# Minibinder variants against Escherichia coli BolA

Target, the DNA-binding transcriptional regulator BolA: MMIRERIEEKLRAAFQPVFLEVVDESYRHNVPAGSESHFKVVLVSDRFTGERFLNRHRMIYSTLAEELSTTVHALALHTYTIKEWEGLQDTVFASPPCRGAGSIA

Starting binder: MKEKIYQLFLPEFEGGDDLIHVKWRKFDLPRKEAIKLVKAYIREDEKLAKREYKKHGKKPTAKFKDDYQNILDMIQYLKNILKKLEQ

Predicted complex (target, then binder):
């Protein structure tokens, strides 16, 4: 199983996100092809309601402790509540389902 | 006599706009270098706090209050790491 896929599985299980994107960004760095060491995470979850950003990141850090201790060298985290995410998706949110990404530019 | 290597995951603000987007980086360093690096991270966040306060602190919006607290939370988090390294 690829490290990206393991990260996705763990984050879905822990946070039940309405939106999750896990991107292997290792190709942007001077690392061998296939290294899976640099990731960006966008995670939208009600679990973050009432949580300051550092606690949100601690929750993710705890969930991914194994991957962070071994293969992951850098992790860029973009966390949102559903309300925060809706505020960024002004035009897209006006569409029928709350997940309108990709249907409206 | 052997120096212990400390594994650190250190957060830095990324993107600047919302002060909630953070990139965590892994470092494996001897104790003295780890202390020096964490102190440098603290200094950078203290500079950021001063700049943000100068810009917005006289007429603080709800956004500024959140952003400023995020910087303070980061500074405290880094200081806790430093305290453990200095034990």
């Amino acid at each position: 199983m690829m490290i990206r896929e393991r990260i996705e599985e763990k984050l879905r299980a822990a946070f039940q996100p309405v939106f999750l994107e896990v991107v292997d960004e290792s190709y942007r760095h001077n690392v061998p092809a296939g290294s899976e060491s640099h990731f960006k995470v966008v995670l939208v979850s009600d679990r973050f309601t009432g949580e300051r950003f550092l606690n949100r990141h601690r929750m993710i850090y705890s969930t991914l402790a194994e991957e962070l201790s071994t293969t992951v060298h850098a992790l860029a985290l973009h966390t949102y509540t559903i309300k925060e995410w809706e505020g960024l998706q002004d035009t897209v949110f006006a569409s029928p389902p709350c997940r309108g990404a990709g249907s409206i530019a | 006599m052997k120096e212990k290597i400390y594994q650190l995951f250190l957060p830095e603000f990324e993107g600047g706009d919302d002060l909630i987007h953070v990139k965590w980086r892994k470092f494996d360093l001897p104790r003295k270098e780890a202390i020096k690096l964490v102190k440098a991270y603290i200094r950078e966040d203290e500079k950021l706090a001063k700049r943000e306060y100068k810009k917005h602190g006289k007429k603080p919006t709800a956004k500024f209050k959140d952003d400023y607290q995020n910087i303070l939370d980061m500074i405290q988090y880094l200081k806790n790491i430093l305290k453990k390294l200095e034990q």

All structures and effects on binding described here are computed predictions, not measurements.

## p.Phe9Tyr/p.Trp24Tyr

In the starting binder, Phe9 rests against target Tyr61 and Leu68, while Trp24 contacts target Leu54, His57 and Leu77. The predicted effect is negative. Binder Tyr9 adds hydrogen bonds to the target backbone, and Tyr24 trades target Leu54 for Tyr61. Burying a hydroxyl at position 9 may cost more than its bonds return.

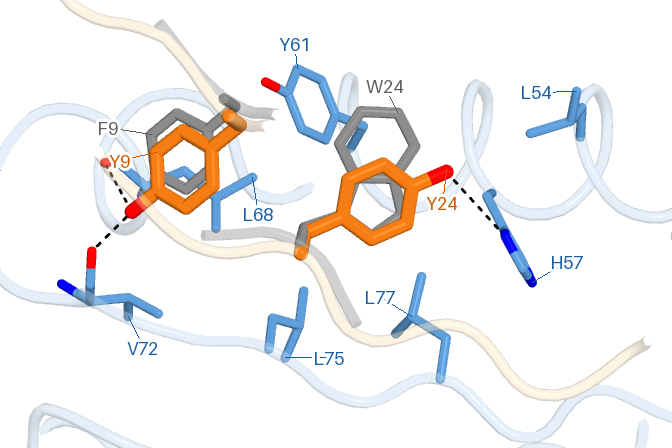
The p.Phe9Tyr/p.Trp24Tyr swaps, old side chains gray and new orange, with target residues including His57, Tyr61 and Leu68 in blue. The close-ups each come from a single predicted structure, whose polar contacts are dashed; only those that persist from model to model count as bonds in the text.

## p.Val22Ala/p.Lys23Ile

Binder Val22 sits against target Phe53 and His57, and its strand neighbor Lys23 only grazes BolA. The predicted effect is strongly negative. The binder cannot be placed reliably, so contacts offer no explanation.

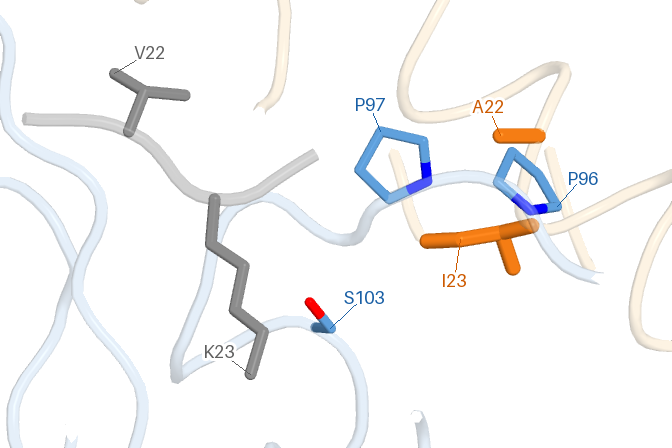
The p.Val22Ala/p.Lys23Ile swaps, old binder overlaid on the new pose, near target Pro96, Pro97 and Ser103.

## p.His21Tyr/p.Met74Val

Binder loop residue His21 contacts target His78 and Tyr80, while helical Met74 covers target Phe53 and Leu54. This variant has a negative predicted effect. Binder Tyr21 preserves the loop contacts, but Val74 misses target Leu54. Valine's short reach and poor fit in helices may contribute.

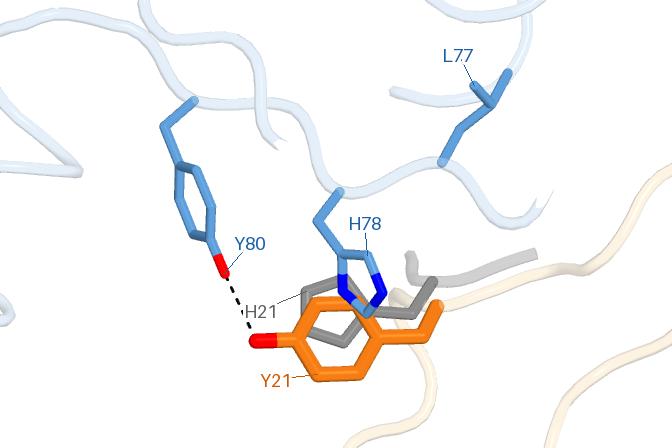
The p.His21Tyr swap beside target Leu77, His78 and Tyr80.

## p.Ile20Met/p.Lys23His

Ile20, in the binder's loop, leans on target Phe53, whereas binder Lys23 makes little contact. Swapping both is negative in the prediction. Binder Met20 moves to target Tyr80, and His23 meets target Ala76. These gains may not offset reduced packing on target Phe53 and Leu54.

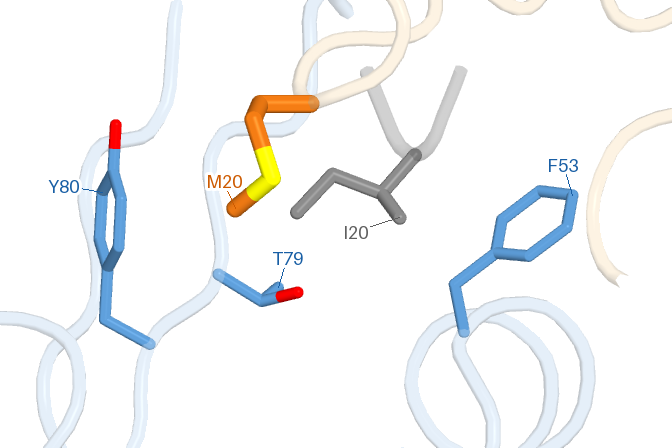
The p.Ile20Met swap with target Phe53, Thr79 and Tyr80.

## p.Phe9Met/p.Val22His

Binder Phe9 touches target Tyr61 and Leu68, and Val22 touches target Phe53 and His57. The predicted effect is negative. Binder Met9 keeps the same partners and His22 hydrogen-bonds to target His57, but target Phe53 loses binder positions 13, 22 and 70. The larger, polar histidine may disrupt that cluster.

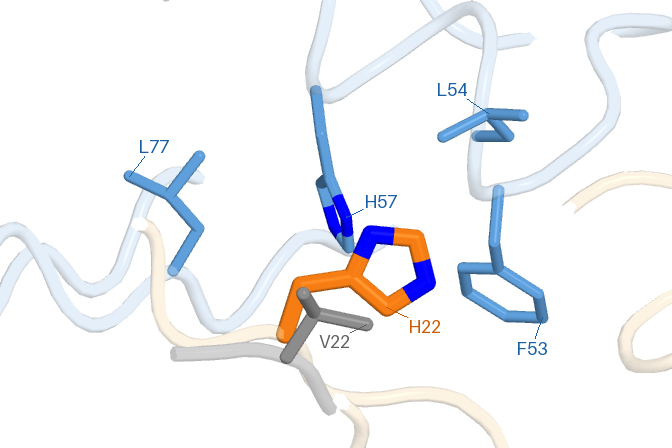
The p.Val22His swap among target Phe53, Leu54, His57 and Leu77.

## p.Phe9Leu/p.Trp24Tyr

Binder Phe9 lies on target Tyr61 and Leu68, while Trp24 hydrogen-bonds to target His57 and touches target Leu54 and Leu77. The predicted effect is positive, and this variant becomes the current lead. Binder Leu9 retains the packing, and Tyr24 keeps the hydrogen bond while exchanging target Leu54 for Tyr61. Only position 9 differs from the first variant, so leucine outperforms tyrosine there, perhaps because a compact nonpolar group suits this hydrophobic patch.

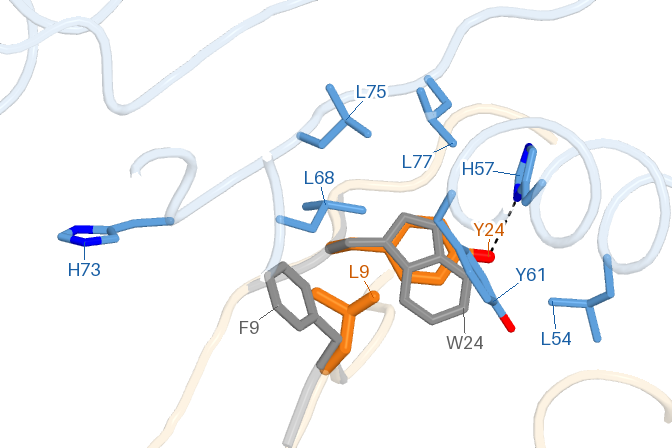
The p.Phe9Leu/p.Trp24Tyr swaps with target Leu54, His57, Tyr61 and Leu68.

## p.His21Leu/p.Lys26Leu/p.Tyr77Leu

In the current lead, all three side chains form hydrogen bonds: His21 to target Tyr80, Lys26 to the backbone of target Leu68 and Val72, and Tyr77 to target Tyr61. Replacing them has a negative predicted effect. The leucines still pack but cannot make those bonds, a likely cost that cannot be assigned to one swap.

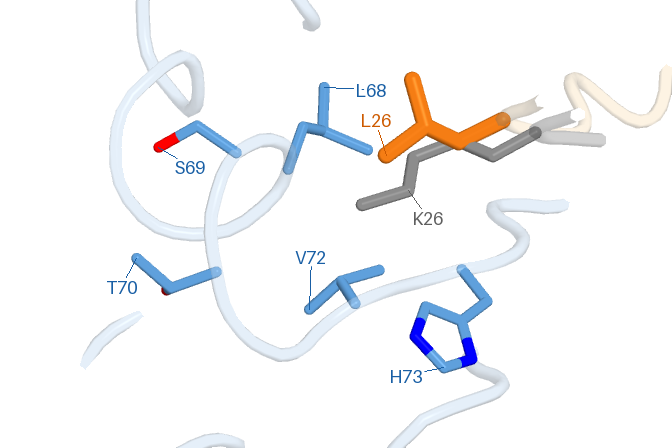
The p.Lys26Leu swap near target Leu68, Val72 and His73.

## p.Lys26Val/p.Gln69Tyr/p.Tyr77Lys

Binder Lys26 bonds to the backbone at the end of a target helix, Gln69 touches target Arg52, and Tyr77 meets target Leu54 and Tyr61. Here the predicted effect is strongly negative. Binder Tyr69 keeps its partner, but Val26 loses the side-chain bonds and Lys77 finds no stable contact. Removing both the amine from the helix end and the ring from target Leu54 probably matters.

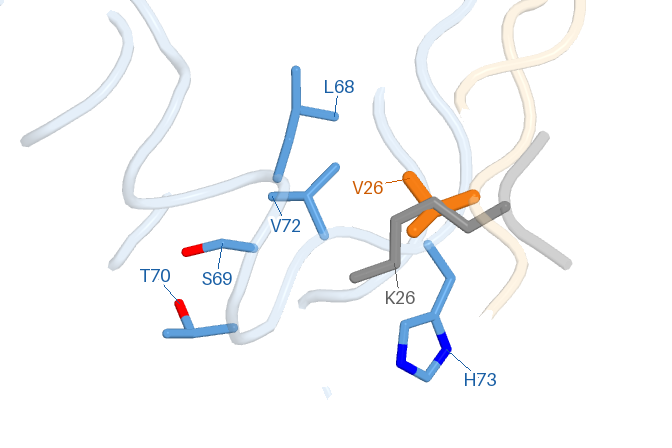
The p.Lys26Val swap near target Leu68, Val72 and His73.

## p.Val22Gln/p.Lys23Phe

Binder Val22 faces target Phe53 and His57, and Lys23 now rests on target Ala76. A strongly negative effect is predicted, with no dependable binding arrangement. Glutamine may be too large and polar for position 22, though no contacts confirm this.

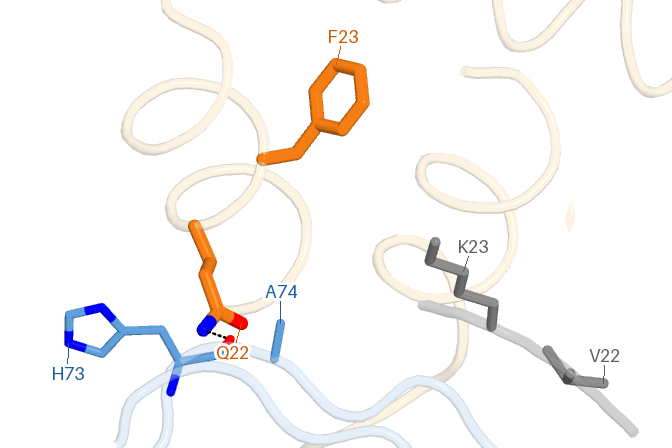
The p.Val22Gln/p.Lys23Phe swaps, old binder overlaid on the new pose, near target His73 and Ala74.

## p.Ile20Asn/p.Tyr24Phe

Ile20 only brushes the target in the current lead, whereas binder Tyr24 hydrogen-bonds to target His57. The predicted effect is strongly negative. Binder Asn20 remains peripheral, and Phe24 keeps the ring packing but loses the bond. The missing hydroxyl is the likelier cause, although it is not tested alone.

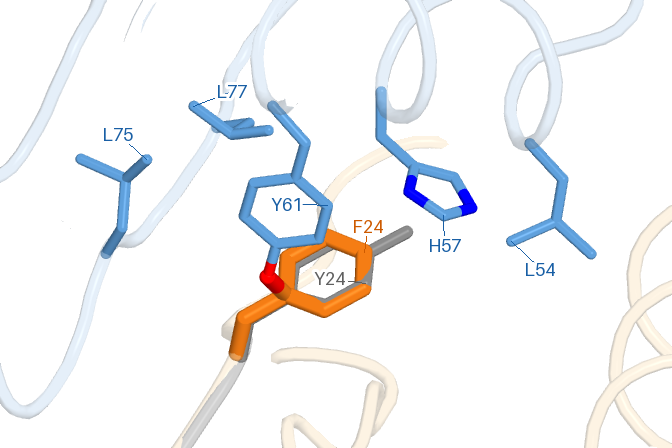
The p.Tyr24Phe swap among target His57, Tyr61 and Leu77.

## p.Tyr24Ile/p.Lys26Trp/p.Asp66Arg

Binder Tyr24 and Lys26 bond to target His57 and the target backbone, respectively, and Asp66 forms a salt bridge with target Arg52. The prediction is strongly negative, leaving the binder's position uncertain. Plausibly, the swaps remove important polar anchors while bringing two positive charges together.

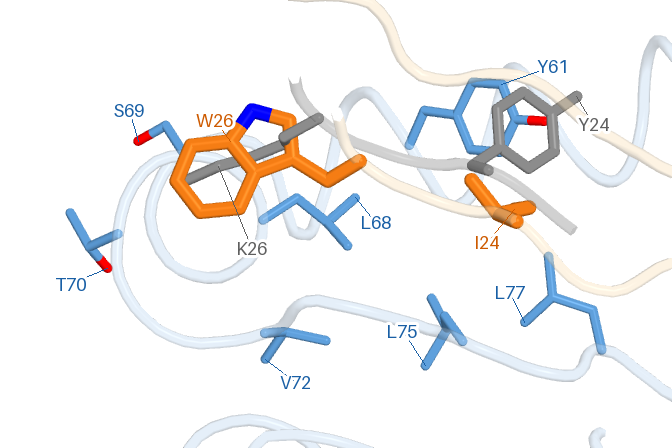
The p.Tyr24Ile/p.Lys26Trp swaps with target Tyr61, Leu68, Val72 and Leu77.

## p.Ile20Asn/p.Lys23Ile

Binder Ile20 skims target Phe53, His57 and Leu77, while Lys23 contacts target Ala76. With a positive predicted effect, both swaps enter the current lead. Binder Asn20 stays marginal and Ile23 keeps the same partner, while Asp66 and Asn70 lose bonds to target Arg52. The contacts do not explain the gain, but beta-branched isoleucine may stabilize the binder's strand.

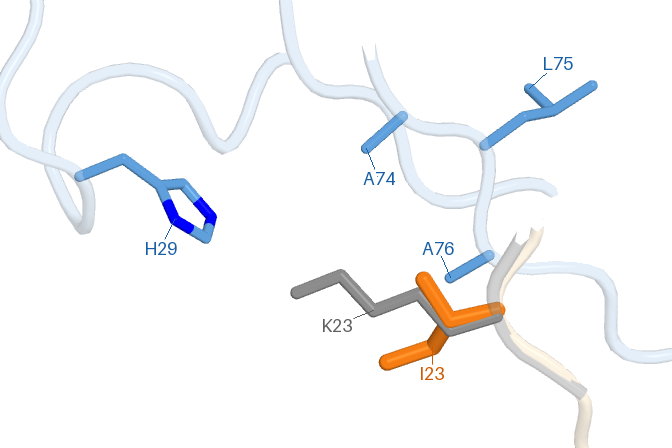
The p.Lys23Ile swap beside target His29, Ala74, Leu75 and Ala76.

## p.Phe13Arg/p.Leu19Phe

Binder Phe13 packs against target Phe53, while loop residue Leu19 has no lasting contact. The predicted effect is neutral, and neither swap is kept. Binder Arg13 lets go of target Phe53 as binder Phe19 reaches it, suggesting that one ring substitutes for the other.

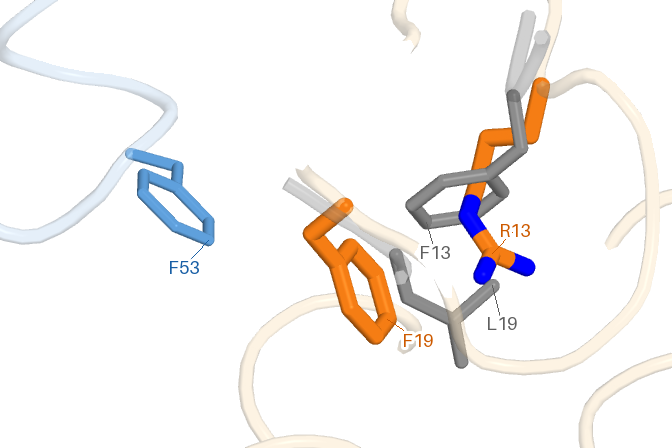
The p.Phe13Arg/p.Leu19Phe swaps around target Phe53.

## p.Asn20Met/p.Lys26Gln

Binder Asn20 hardly reaches BolA, whereas Lys26 bonds to the backbone of target Leu68 and Val72. The predicted effect is strongly negative, and no reliable complex emerges. Neutral glutamine may be a poor replacement for lysine's charge near backbone carbonyls.

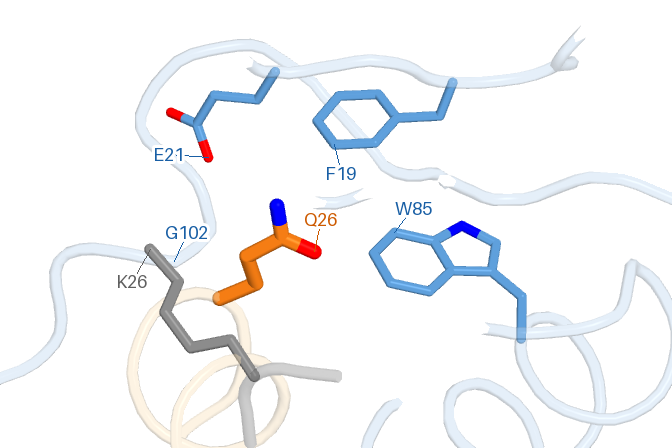
The p.Lys26Gln swap, old binder overlaid on the new pose, near target Phe19, Glu21 and Trp85.

## p.Leu9Phe/p.Tyr24Met

Binder Leu9 contacts target Tyr61 and Leu68, and Tyr24 nestles among target His57, Tyr61 and Leu77. This pair gives a strongly negative predicted effect. Binder Phe9 keeps the same partners, but Met24 packs only against target His57 and Leu68, without the side-chain hydrogen bond. This again suggests that position 24 needs a ring with a polar group.

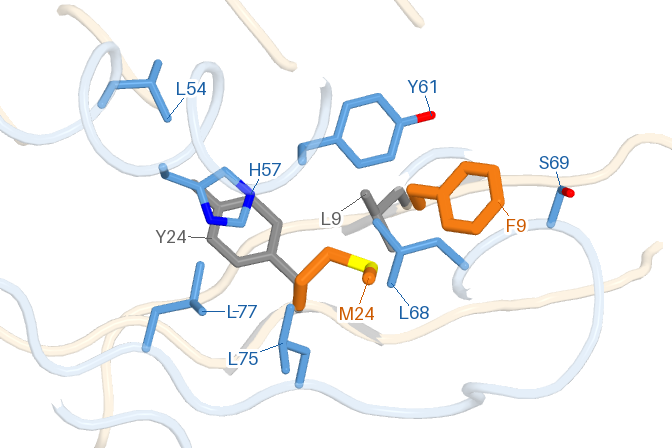
The p.Leu9Phe/p.Tyr24Met swaps with target His57, Tyr61, Leu68 and Leu77.

## p.Asn20Ile/p.Asp28Lys/p.Asn80Asp

Binder Asn20 is at the interface's edge, and neither Asp28 in the strand nor Asn80 in the helix holds a target contact. The predicted effect is strongly negative. The binder's placement is unreliable, and the contacts give no reason why.

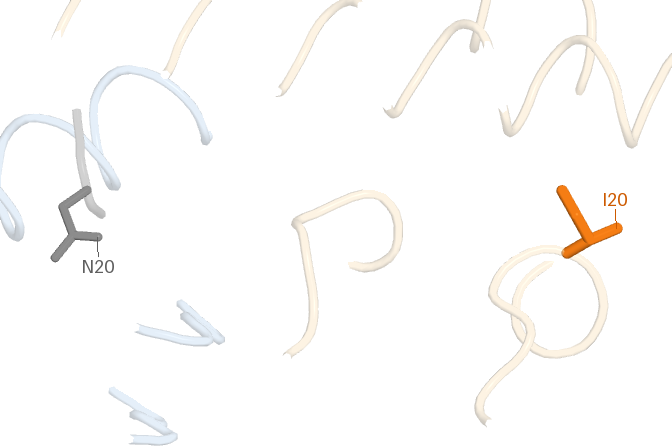
The p.Asn20Ile swap, old binder overlaid on the new pose.

## p.Leu19Tyr/p.Val22Ala/p.Arg25Phe

Binder Leu19 has no stable partner, Val22 touches target Phe53 and His57, and Arg25 grazes target His73 and Ala74. The predicted effect is positive, so all three swaps join the current lead. Binder Tyr19 brushes target Phe53, Ala22 keeps only its backbone bond to target Leu77, and Phe25 settles on target Ala74. Binder Asp66 and Asn70 regain their bonds to target Arg52. Since Ala22 with Ile23 fares badly in the starting binder, their value appears to depend on surrounding swaps.

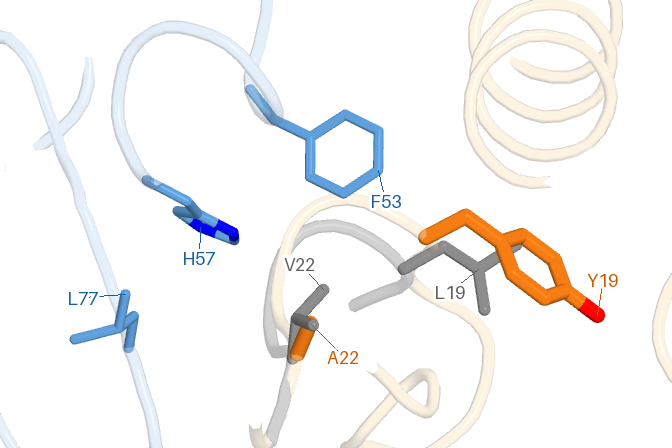
The p.Leu19Tyr/p.Val22Ala swaps with target Phe53, His57 and Leu77.

## p.Tyr19Leu/p.Ile23Val

Binder Tyr19 lightly touches target Phe53, and Ile23 spans target Ala74 and Ala76. The predicted effect is neutral, leaving the current lead in place. Binder Leu19 stays peripheral and Val23 retains only target Ala76. Neither the ring nor the extra methyl group appears essential.

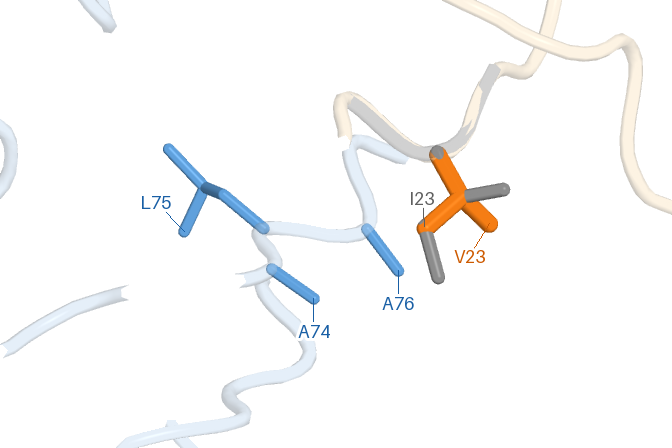
The p.Ile23Val swap beside target Ala74, Leu75 and Ala76.

## Final design and target preferences

The best design carries p.Phe9Leu/p.Leu19Tyr/p.Ile20Asn/p.Val22Ala/p.Lys23Ile/p.Trp24Tyr/p.Arg25Phe. Relative to the start, the predicted effect is strongly positive, and the interface is modelled with confidence.

Final binder: MKEKIYQLLLPEFEGGDDYNHAIYFKFDLPRKEAIKLVKAYIREDEKLAKREYKKHGKKPTAKFKDDYQNILDMIQYLKNILKKLEQ

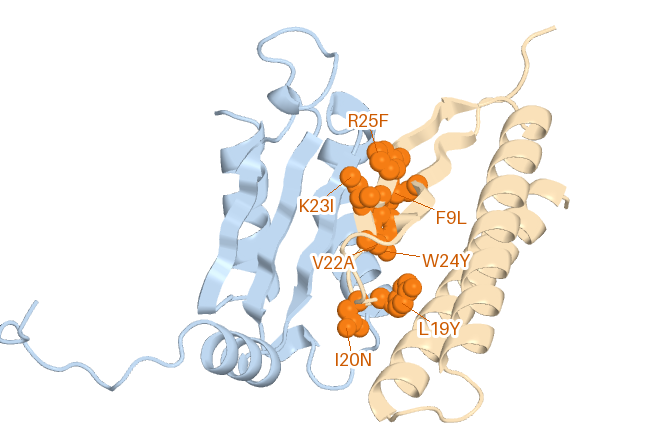
The final complex, target pale blue and binder pale orange, with side chains that differ from the start as orange spheres.

The predictions favor a binder strand whose backbone at positions 22, 24 and 26 pairs with target Leu77, Leu75 and His73. On that strand, they favor tyrosine at 24 to bond with target His57 and pack against target Tyr61, and lysine at 26 to reach the backbone around target Leu68 to Val72. Position 22 does best small, with hydrophobic residues at 23 and 25 covering target Ala74 and Ala76.

Around the strand, binder Leu9 suits target Tyr61 and Leu68. Binder Phe13, Met74 and Tyr77 cover the hydrophobic target pair Phe53 and Leu54, while binder Asp66, Asn70 and Asp73 supply acidic and polar partners for target Arg52.

Because the swaps come in combinations, individual preferences remain inferences. The predictions argue against replacing binder Lys26, removing the hydrogen-bonding ring at 24, placing tyrosine at 9, or putting a larger polar side chain at 22.